Designing a nanobody against a Listeria sugar transporter subunit

The surface our nanobody covers is mostly helical, with an exposed phenylalanine, a pair of histidines and a spread of polar and charged side chains. It belongs to subunit IIA of the PTS lactose/cellobiose transporter from Listeria.

Target sequence: MEGTELQSFKIISSAGDASSLFLKAVQHAEKSEFAEAEACIEQANQSLREAHHVQTSLIQEEANGSSKELSLLLIHAQDHLMNAFVYSDLVKSVLNLYKRLDEK

Starting nanobody: QVQLQESGGGLVQPGGSLRLSCAASGFTIDTSVMGWVRQAPGEGREWVSAIDGNEGITYYADSVKGRFTIARDNVKNTLYLLMDSLKSDDTAVYYCARVEINKGMDIDDIDYWGQGTQVTVSS

The two are predicted to dock like this:
């Protein structure tokens, strides 16, 4: 069983990677490089799934009676995960907006 | 090609210090999780310390907190492990490792390793 600090580090790293890739996808879309943008989104979603898997394990451990103390590192990990989820929800709409701009 | 080359190991007395270096080529070290994994004789590999590529957030195993410091030098493309207050329990082969984007940090999933450098802490 991994300690909470290592789990927090894993979430920060994977969610951070996802967010960086989602932003890169937008940069590609700004240049009308839509195939490249979609590839970045696919990679970002893989990193997001890794982060979510670690988060799910943390929640399951707490539900099974493992007491976890809050720390700044754990809070920072949740911030990264939430940011990555927000990017995931919006990035497709941003790509669609750029595609519509090219049609005009 | 990705290559990792460790150096700086050796024999040291308890309470002594060492600095391990890992020269990286084929990638830029601030683009991925990098870290140090050690394997004591007859034991499995364990993460000692890691640093993430995005923010430079660090992780330390409980057994080394306060004694070891991970650092990276982006100009030299080199990862360091400063080891202070060494104990006999720190005797191990130390490996530099790179975690590939989209992969977890499970030891069995790591594809990029150095050859390792021996650290021996003995009276």
């Amino acid at each position: 069983m991994e300690g909470t600090e290592l789990q927090s580090f894993k979430i920060i790293s994977s969610a951070g990677d996802a967010s960086s890739l989602f932003l890169k996808a937008v940069q590609h879309a700004e240049k009308s490089e839509f195939a490249e943008a979609e590839a970045c989104i696919e990679q970002a979603n893989q990193s997001l799934r890794e982060a979510h898997h670690v988060q799910t394990s943390l929640i399951q451990e707490e539900a099974n009676g493992s007491s976890k103390e809050l720390s700044l590192l754990l809070i920072h990990a949740q911030d990264h995960l939430m940011n990555a989820f927000v990017y995931s929800d919006l990035v497709k709409s941003v790509l669609n907006l750029y595609k519509r701009l090219d049609e005009k | 090609q990705v290559q990792l080359q460790e150096s700086g190991g050796g024999l040291v007395q308890p309470g002594g210090s060492l600095r391990l270096s890992c020269a990286a080529s084929g990638f830029t070290i601030d683009t991925s999780v990098m870290g140090w994994v050690r394997q004591a004789p007859g034991e499995g590999r364990e993460w000692v310390s890691a640093i993430d590529g995005n923010e430079g957030i660090t992780y330390y195993a409980d057994s080394v907190k306060g004694r070891f410091t991970i650092a990276r030098d982006n100009v030299k493309n080199t990862l360091y492990l400063l080891m202070d207050s060494l104990k006999s329990d720190d005797t191990a082969v130390y490996y530099c490792a790179r975690v590939e984007i989209n992969k977890g940090m499970d030891i069995d999933d790591i594809d990029y390793w150095g050859q390792g450098t021996q650290v021996t802490v003995s009276s």

Numbering runs sequentially along each chain, without an antibody scheme. Every structure and every effect on binding here is computed, not measured.

At the start, the binder's CDR2 loop lies across target Phe9 and reaches the histidines, CDR1 adds Val33 against Phe9, and CDR3 meets target Lys10, Gln46 and Ser47. Each candidate mutates the baseline, meaning the best binder so far, and replaces it only if predicted to be better.

Problem. Where does the candidate with Ile51→Leu, Asn54→Phe and Thr58→Ser stand relative to the baseline?

Solution. Behind it in predicted binding. Binder Asn54 hydrogen bonds to target Asp17, which a phenyl ring cannot do, while Ile51 and Thr58 only graze target Phe9. The candidate has no reliable pose, and we cannot single out one mutation.

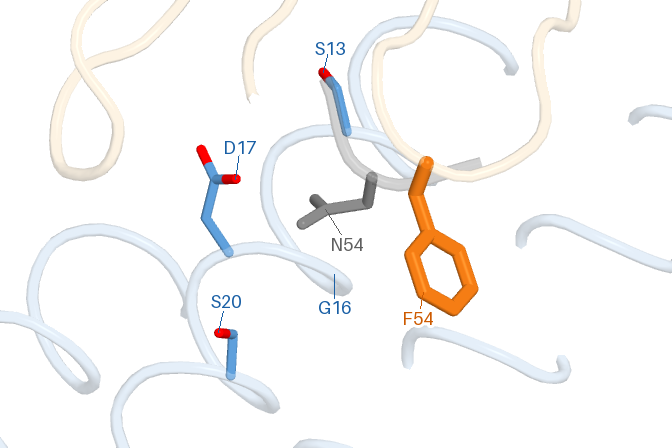
Asn54→Phe, with the old side chain gray, the new one orange, and target Ser13, Gly16, Asp17 and Ser20 blue. Dashes in these pictures mark polar contacts in a single prediction; only those that persist from model to model count as bonds in the text.

Problem. What is the net effect of Asp52→Lys, Tyr59→Phe and Asp106→Arg?

Solution. A large predicted loss, with no dependable placement. In the baseline, Asp52 and Tyr59 rest against target Phe9, and Asp106 forms a salt bridge with target Lys10. Reversing both charges near that lysine may be costly, though the mutations are not separated here.

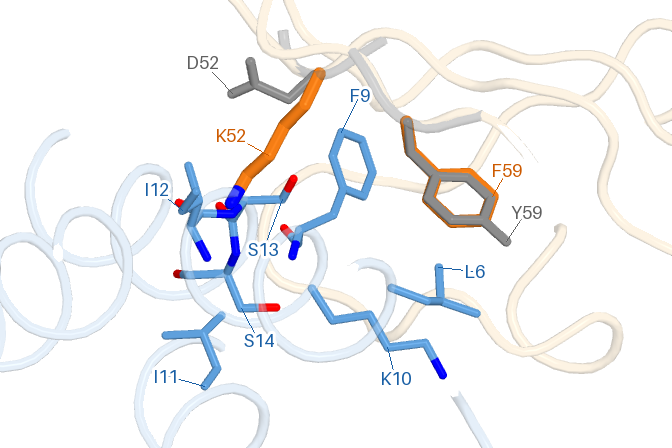
Tyr59→Phe and Asp52→Lys, overlaid on the baseline pose near target Leu6, Phe9, Lys10 and Ser13.

Problem. Do Gly53→Ser, Gly104→Leu and Met105→Phe together favour or disfavour binding?

Solution. They are predicted to disfavour it. Binder Met105 lies against target Phe9 and Lys10, whereas the glycines make little or no contact. A rigid ring may fit less well than methionine, or the loops may need glycine's flexibility; the pose is too uncertain to say.

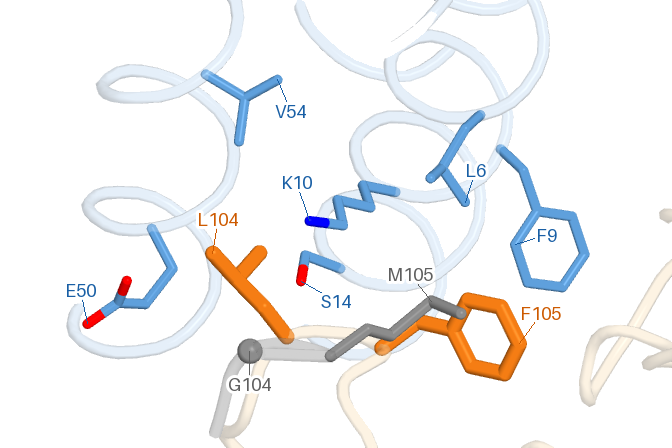
Met105→Phe and Gly104→Leu beside target Phe9, Lys10 and Glu50.

Problem. Can you tell me whether Glu55→Leu improves or worsens binding?

Solution. It greatly worsens predicted binding and leaves no convincing pose. Glu55, in the binder's CDR2, hydrogen bonds to target His76 and His80 and leans on His76. Leucine offers bulk but cannot accept those bonds, which suggests that the carboxylate matters.

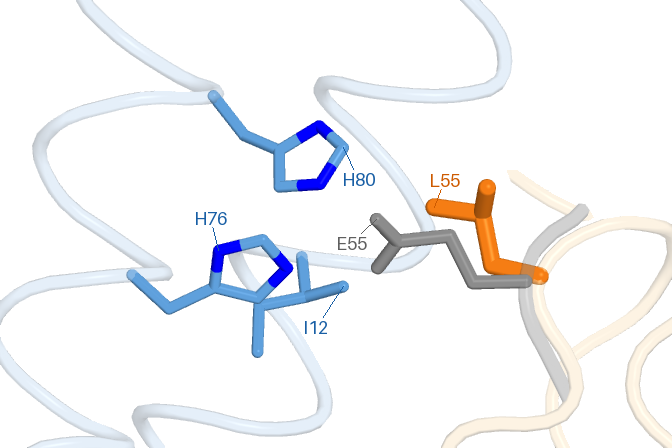
Glu55→Leu, overlaid on the baseline pose by target Ile12, His76 and His80.

Problem. Is the candidate with Ala50→Pro, Tyr59→Lys and Gly104→Pro predicted to be an improvement?

Solution. No, a long step backward, with its placement unresolved. Binder Ala50 touches target Phe9, and Tyr59 spreads over target Glu5, Leu6 and Phe9. Lysine removes that aromatic face and prolines constrain the backbone, so any of the three could contribute.

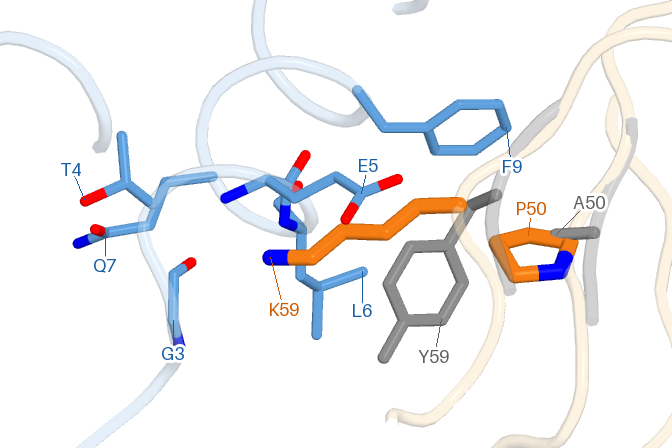
Tyr59→Lys and Ala50→Pro, overlaid on the baseline pose near target Glu5, Leu6 and Phe9.

Problem. Where does Asp52→Lys alone stand against the baseline?

Solution. Behind it in the prediction, again without a trustworthy pose. The short aspartate fits against target Phe9, where a long, positive side chain is presumably awkward. The earlier triple containing this mutation fares worse still, so its other changes probably add harm.

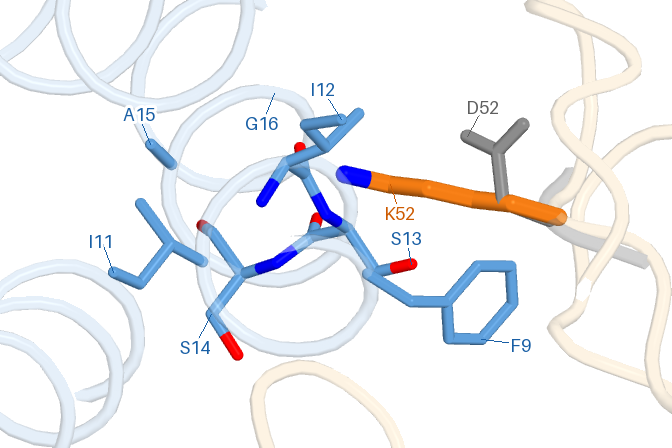
Asp52→Lys, overlaid on the baseline pose beside target Phe9, Ile12 and Ser13.

Problem. What is the net effect on binding of Asn102→Gly?

Solution. A predicted gain, so Gly102 enters the baseline. In CDR3, asparagine hydrogen bonds to target Gln46 and Ser47; glycine bonds to Ser47 through its backbone, and binder Asp52 now also touches target Ser13. Apparently the amide is dispensable, perhaps because water satisfies such polar groups equally well.

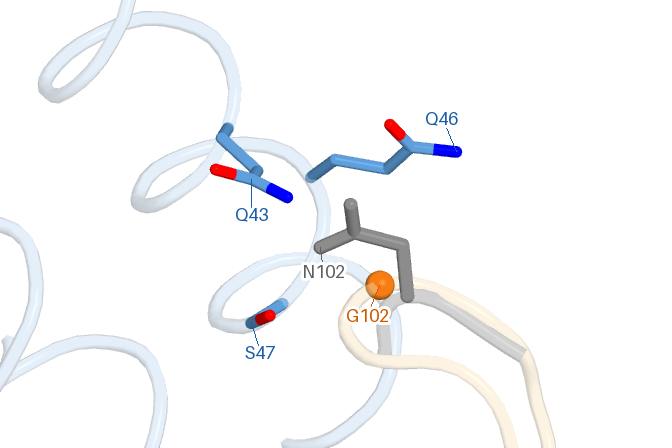
Asn102→Gly with target Gln43, Gln46 and Ser47.

Problem. Comment on whether Gly102→Tyr favours or disfavours binding.

Solution. It is predicted to do neither, and glycine stays. The backbone bond to target Ser47 gives way to packing against Gln46. Binder Ile101 gains contact with target Ser14 and Ser47, and Asp52 bonds to target Ser13, but Asn54 loses target Asp17. These exchanges may cancel.

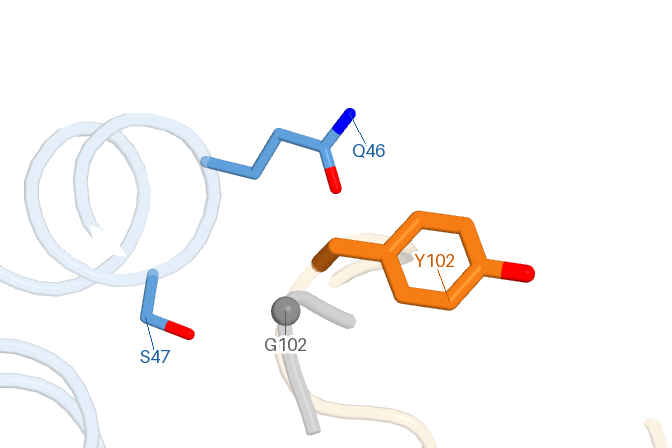
Gly102→Tyr beside target Gln46 and Ser47.

Problem. Does Glu55→Asn improve or worsen binding?

Solution. It worsens computed binding sharply, and no reliable pose emerges. Asparagine can form hydrogen bonds, but it is shorter than glutamate and uncharged. Polarity alone seems insufficient for target His76 and His80.

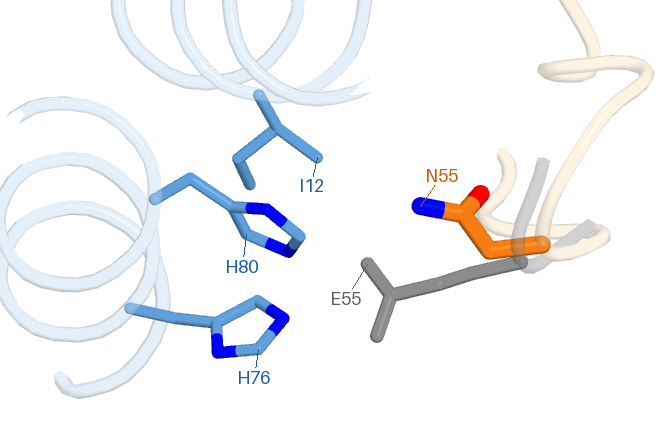
Glu55→Asn, overlaid on the baseline pose near target His76 and His80.

Problem. Would you expect Glu55→Gly to improve on the baseline?

Solution. No, it is a large predicted step backward. Glycine makes no lasting contact, so the bonds to the target histidines vanish, and binder Ile101 also comes away from target Asp17. Since removing the side chain fails too, crowding is unlikely to explain the losses at this position.

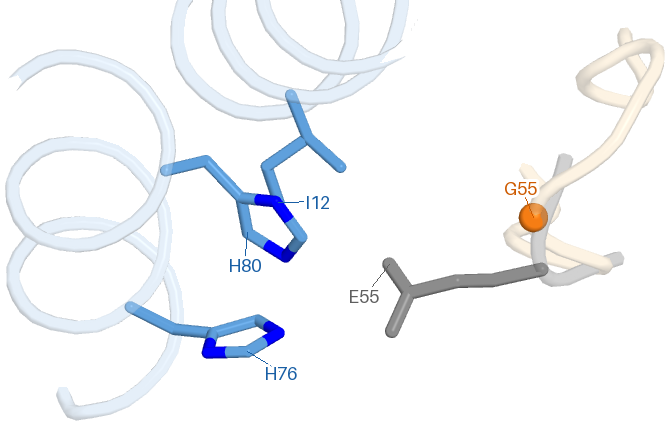
Glu55→Gly with target Ile12, His76 and His80.

Problem. Where does Asn54→Ser stand relative to the baseline?

Solution. Behind it in modelled binding. The hydrogen bond to target Asp17 goes, and serine finds no steady partner. Binder Asp52 loses target Ser13, although Ile57 gains target Ile12. Serine may be too short to engage the helix from here.

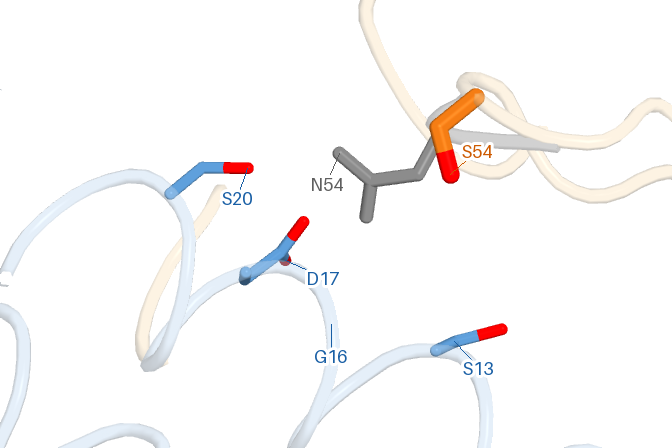
Asn54→Ser near target Ser13, Gly16 and Asp17.

Problem. What is the net effect when the baseline receives Asp52→Asn?

Solution. A predicted gain, and Asn52 is carried forward. It still rests on target Phe9, while packing against Ser13 becomes a hydrogen bond. Binder Ile57 gains target Ile12, and Asn54 loses its bond to target Asp17, so that particular bond appears dispensable. A neutral amide is plausibly easier to bury beside an aromatic ring than either aspartate or lysine.

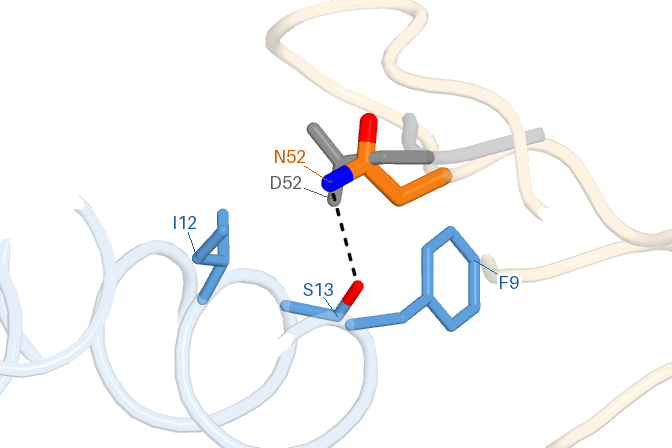
Asp52→Asn among target Phe9, Ile12 and Ser13.

Problem. Comment on whether Ala50→Leu, Tyr59→Phe and Gly102→Ile together favour or disfavour binding.

Solution. They favour it in the prediction, and all three join the baseline. Leu50 brings a larger hydrophobic group to target Phe9, while Phe59 keeps tyrosine's contacts. Ile102 trades the backbone bond to target Ser47 for packing against Gln46. Binder Ile101 gains target Ser14 and Ser47, and Glu55 settles against target His76, though Ile57 leaves target Phe9. Better packing is a reasonable inference, but no single mutation can claim it.

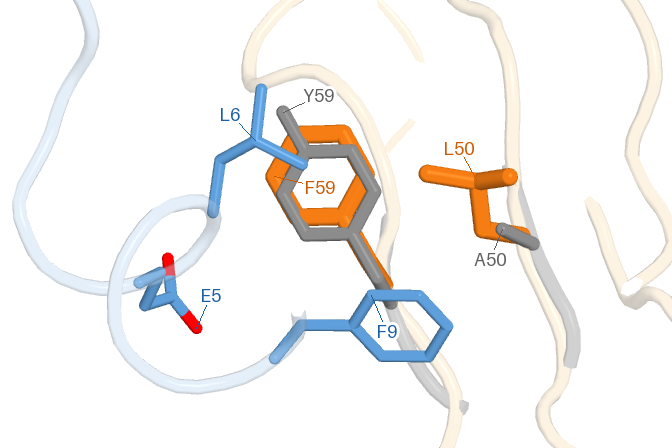
Tyr59→Phe and Ala50→Leu with target Glu5, Leu6 and Phe9.

Problem. Do Val33→Glu, Ile101→Leu and Met105→Glu improve or worsen binding?

Solution. They worsen predicted binding severely. Binder Val33 and Met105 both touch target Phe9; Glu33 instead meets target Ser13, close to the like charge of Asp17, and Glu105 holds nothing steadily. Leu101 only skims the surface that isoleucine covers, and binder Asp106 loses its salt bridge to target Lys10. Putting charges into hydrophobic contacts is probably part of the trouble.

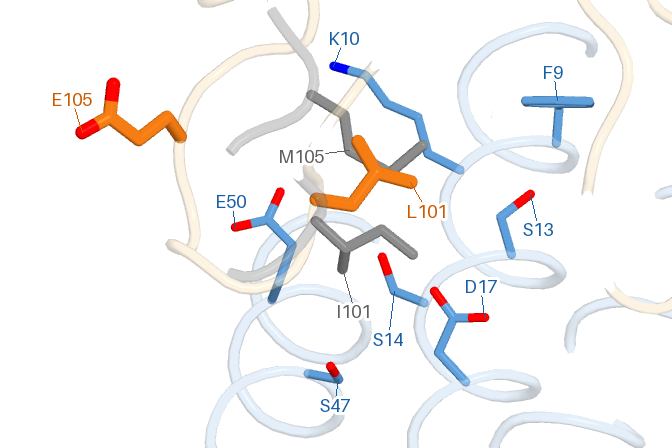
Ile101→Leu and Met105→Glu near target Phe9, Lys10, Ser14, Asp17 and Glu50.

Problem. Is Asp106→Tyr predicted to be an improvement?

Solution. No, roughly equal, so aspartate stays. Tyrosine only brushes the target, giving up both the salt bridge with its Lys10 and the repulsion from its Glu2, which may balance. Meanwhile the binder's Gly104 backbone bonds to target Lys10, Met105 moves from target Phe9 to Ser13, and Ile102 loses target Gln46.

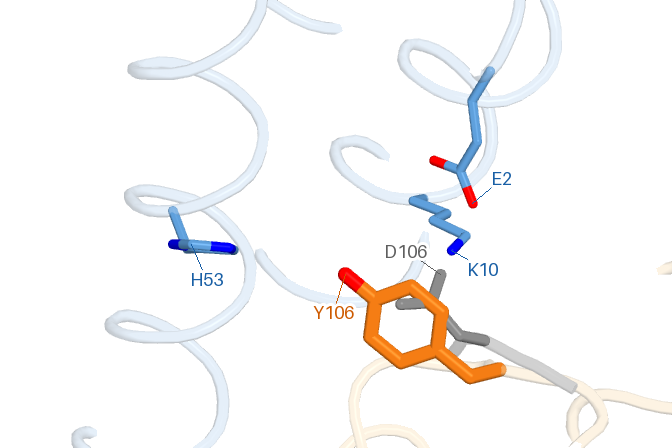
Asp106→Tyr with target Glu2, Lys10 and His53.

Problem. Where would you place Ile101→Pro relative to the baseline?

Solution. Level with it in predicted binding, and isoleucine is kept. Isoleucine spans target Ser14, Asp17, Ser47 and Glu50, whereas proline covers Ser13, Ser14 and Asp17. Its CDR3 neighbours may compensate: Ile102 gains packing on target Gln43 and a backbone bond to Gln46, and Met105 reaches target Ser13.

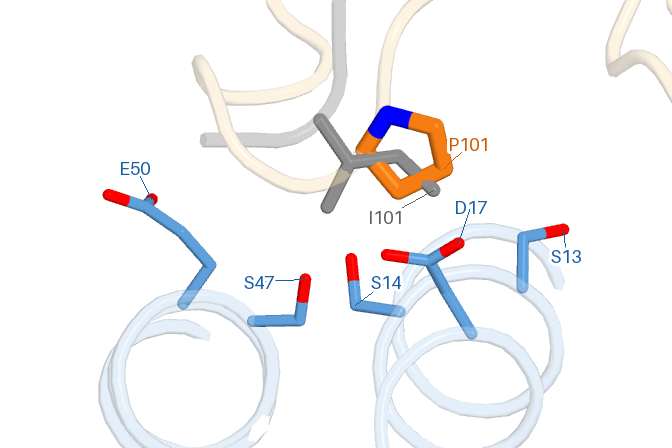
Ile101→Pro among target Ser13, Ser14, Asp17, Ser47 and Glu50.

Problem. What is the net effect of Val33→Ala, Asn54→Pro and Phe59→Leu?

Solution. A large computed loss. Ala33 and Leu59 still touch target Phe9, but Pro54 lacks asparagine's hydrogen bond to the target Ile12 backbone. The pose shifts, bringing binder Trp47, Leu50 and Leu59 onto target Met1, while Asn52 loses its bond to target Ser13 and Ile101 leaves target Asp17 and Ser47. The new contacts apparently cannot repay those lost.

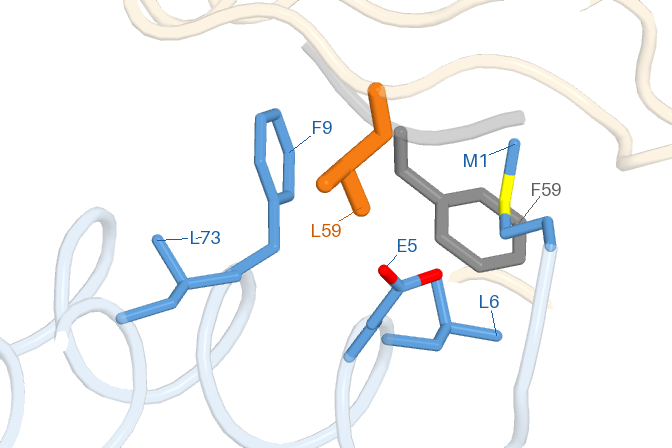
Phe59→Leu with target Met1, Glu5, Leu6 and Phe9.

Problem. Does Phe59→Tyr favour or disfavour binding?

Solution. Neither, by prediction, so Phe59 remains. Both rings cover target Glu5, Leu6 and Phe9, and the hydroxyl seems immaterial. This reversal suggests that the earlier three-mutation gain comes from binder Leu50, Ile102 or both.

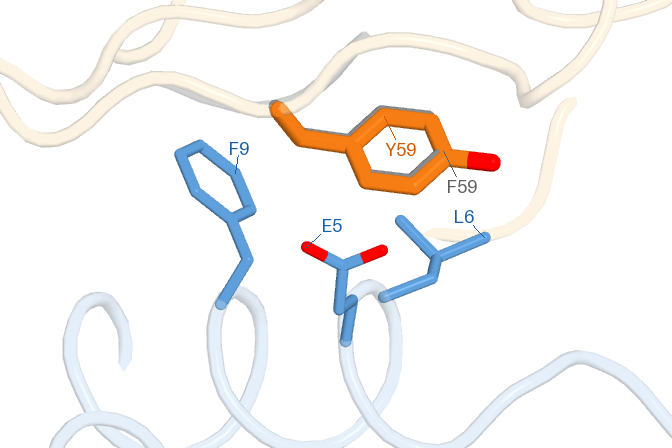
Phe59→Tyr against target Glu5, Leu6 and Phe9.

Problem. Can you tell me whether Gly104→Glu improves or worsens binding?

Solution. It worsens predicted binding, and glycine stays. Glycine hardly meets target Glu50; glutamate makes a backbone hydrogen bond to target Lys10, and binder Ile102 gains target Ser13. However, Ile101 loses target Ser14, Asp17 and Ser47, suggesting that CDR3 rearranges at the expense of its packing.

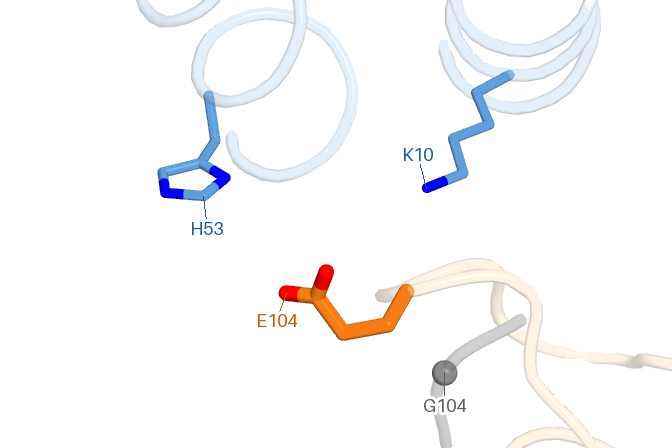
Gly104→Glu near target Lys10 and His53, with the baseline overlaid on the candidate's pose.

The best design carries Ala50→Leu, Asp52→Asn, Tyr59→Phe and Asn102→Ile, the last by way of glycine. It is predicted to bind far better than the start, with a confidently modelled interface.

Final nanobody: QVQLQESGGGLVQPGGSLRLSCAASGFTIDTSVMGWVRQAPGEGREWVSLINGNEGITFYADSVKGRFTIARDNVKNTLYLLMDSLKSDDTAVYYCARVEIIKGMDIDDIDYWGQGTQVTVSS

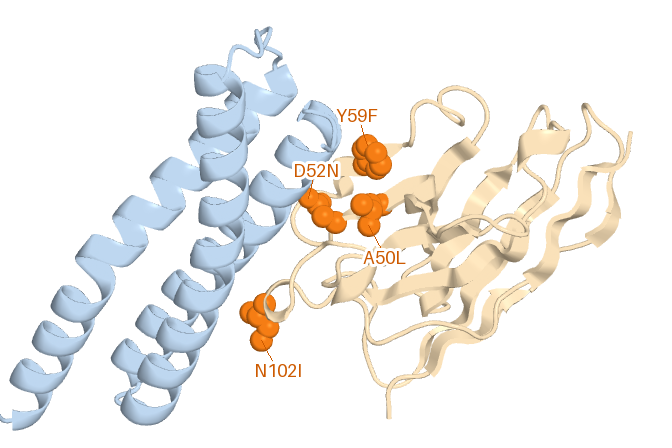
The final complex, with the target pale blue, the binder pale orange and side chains that differ from the start as orange spheres.

So what does this target want from a binder? The predictions favour glutamate at binder position 55, facing target His76 and His80; leucine, asparagine and glycine each cost heavily. Around target Phe9 they favour an uncharged, largely hydrophobic cover of Val33, Leu50, Met105 and either phenylalanine or tyrosine at 59, although the first three are only varied in combination. Asparagine suits binder position 52, where it bonds to target Ser13, and position 54, where it reaches the target Ile12 backbone.

CDR3 allows more choice. Isoleucine or proline serves at 101, aspartate or tyrosine at 106, and position 102 does without its amide, carrying isoleucine in the best design. The predictions argue against lysine at 52, serine at 54 and glutamate in place of Gly104, and, less directly, against putting charges into the hydrophobic cover over target Phe9.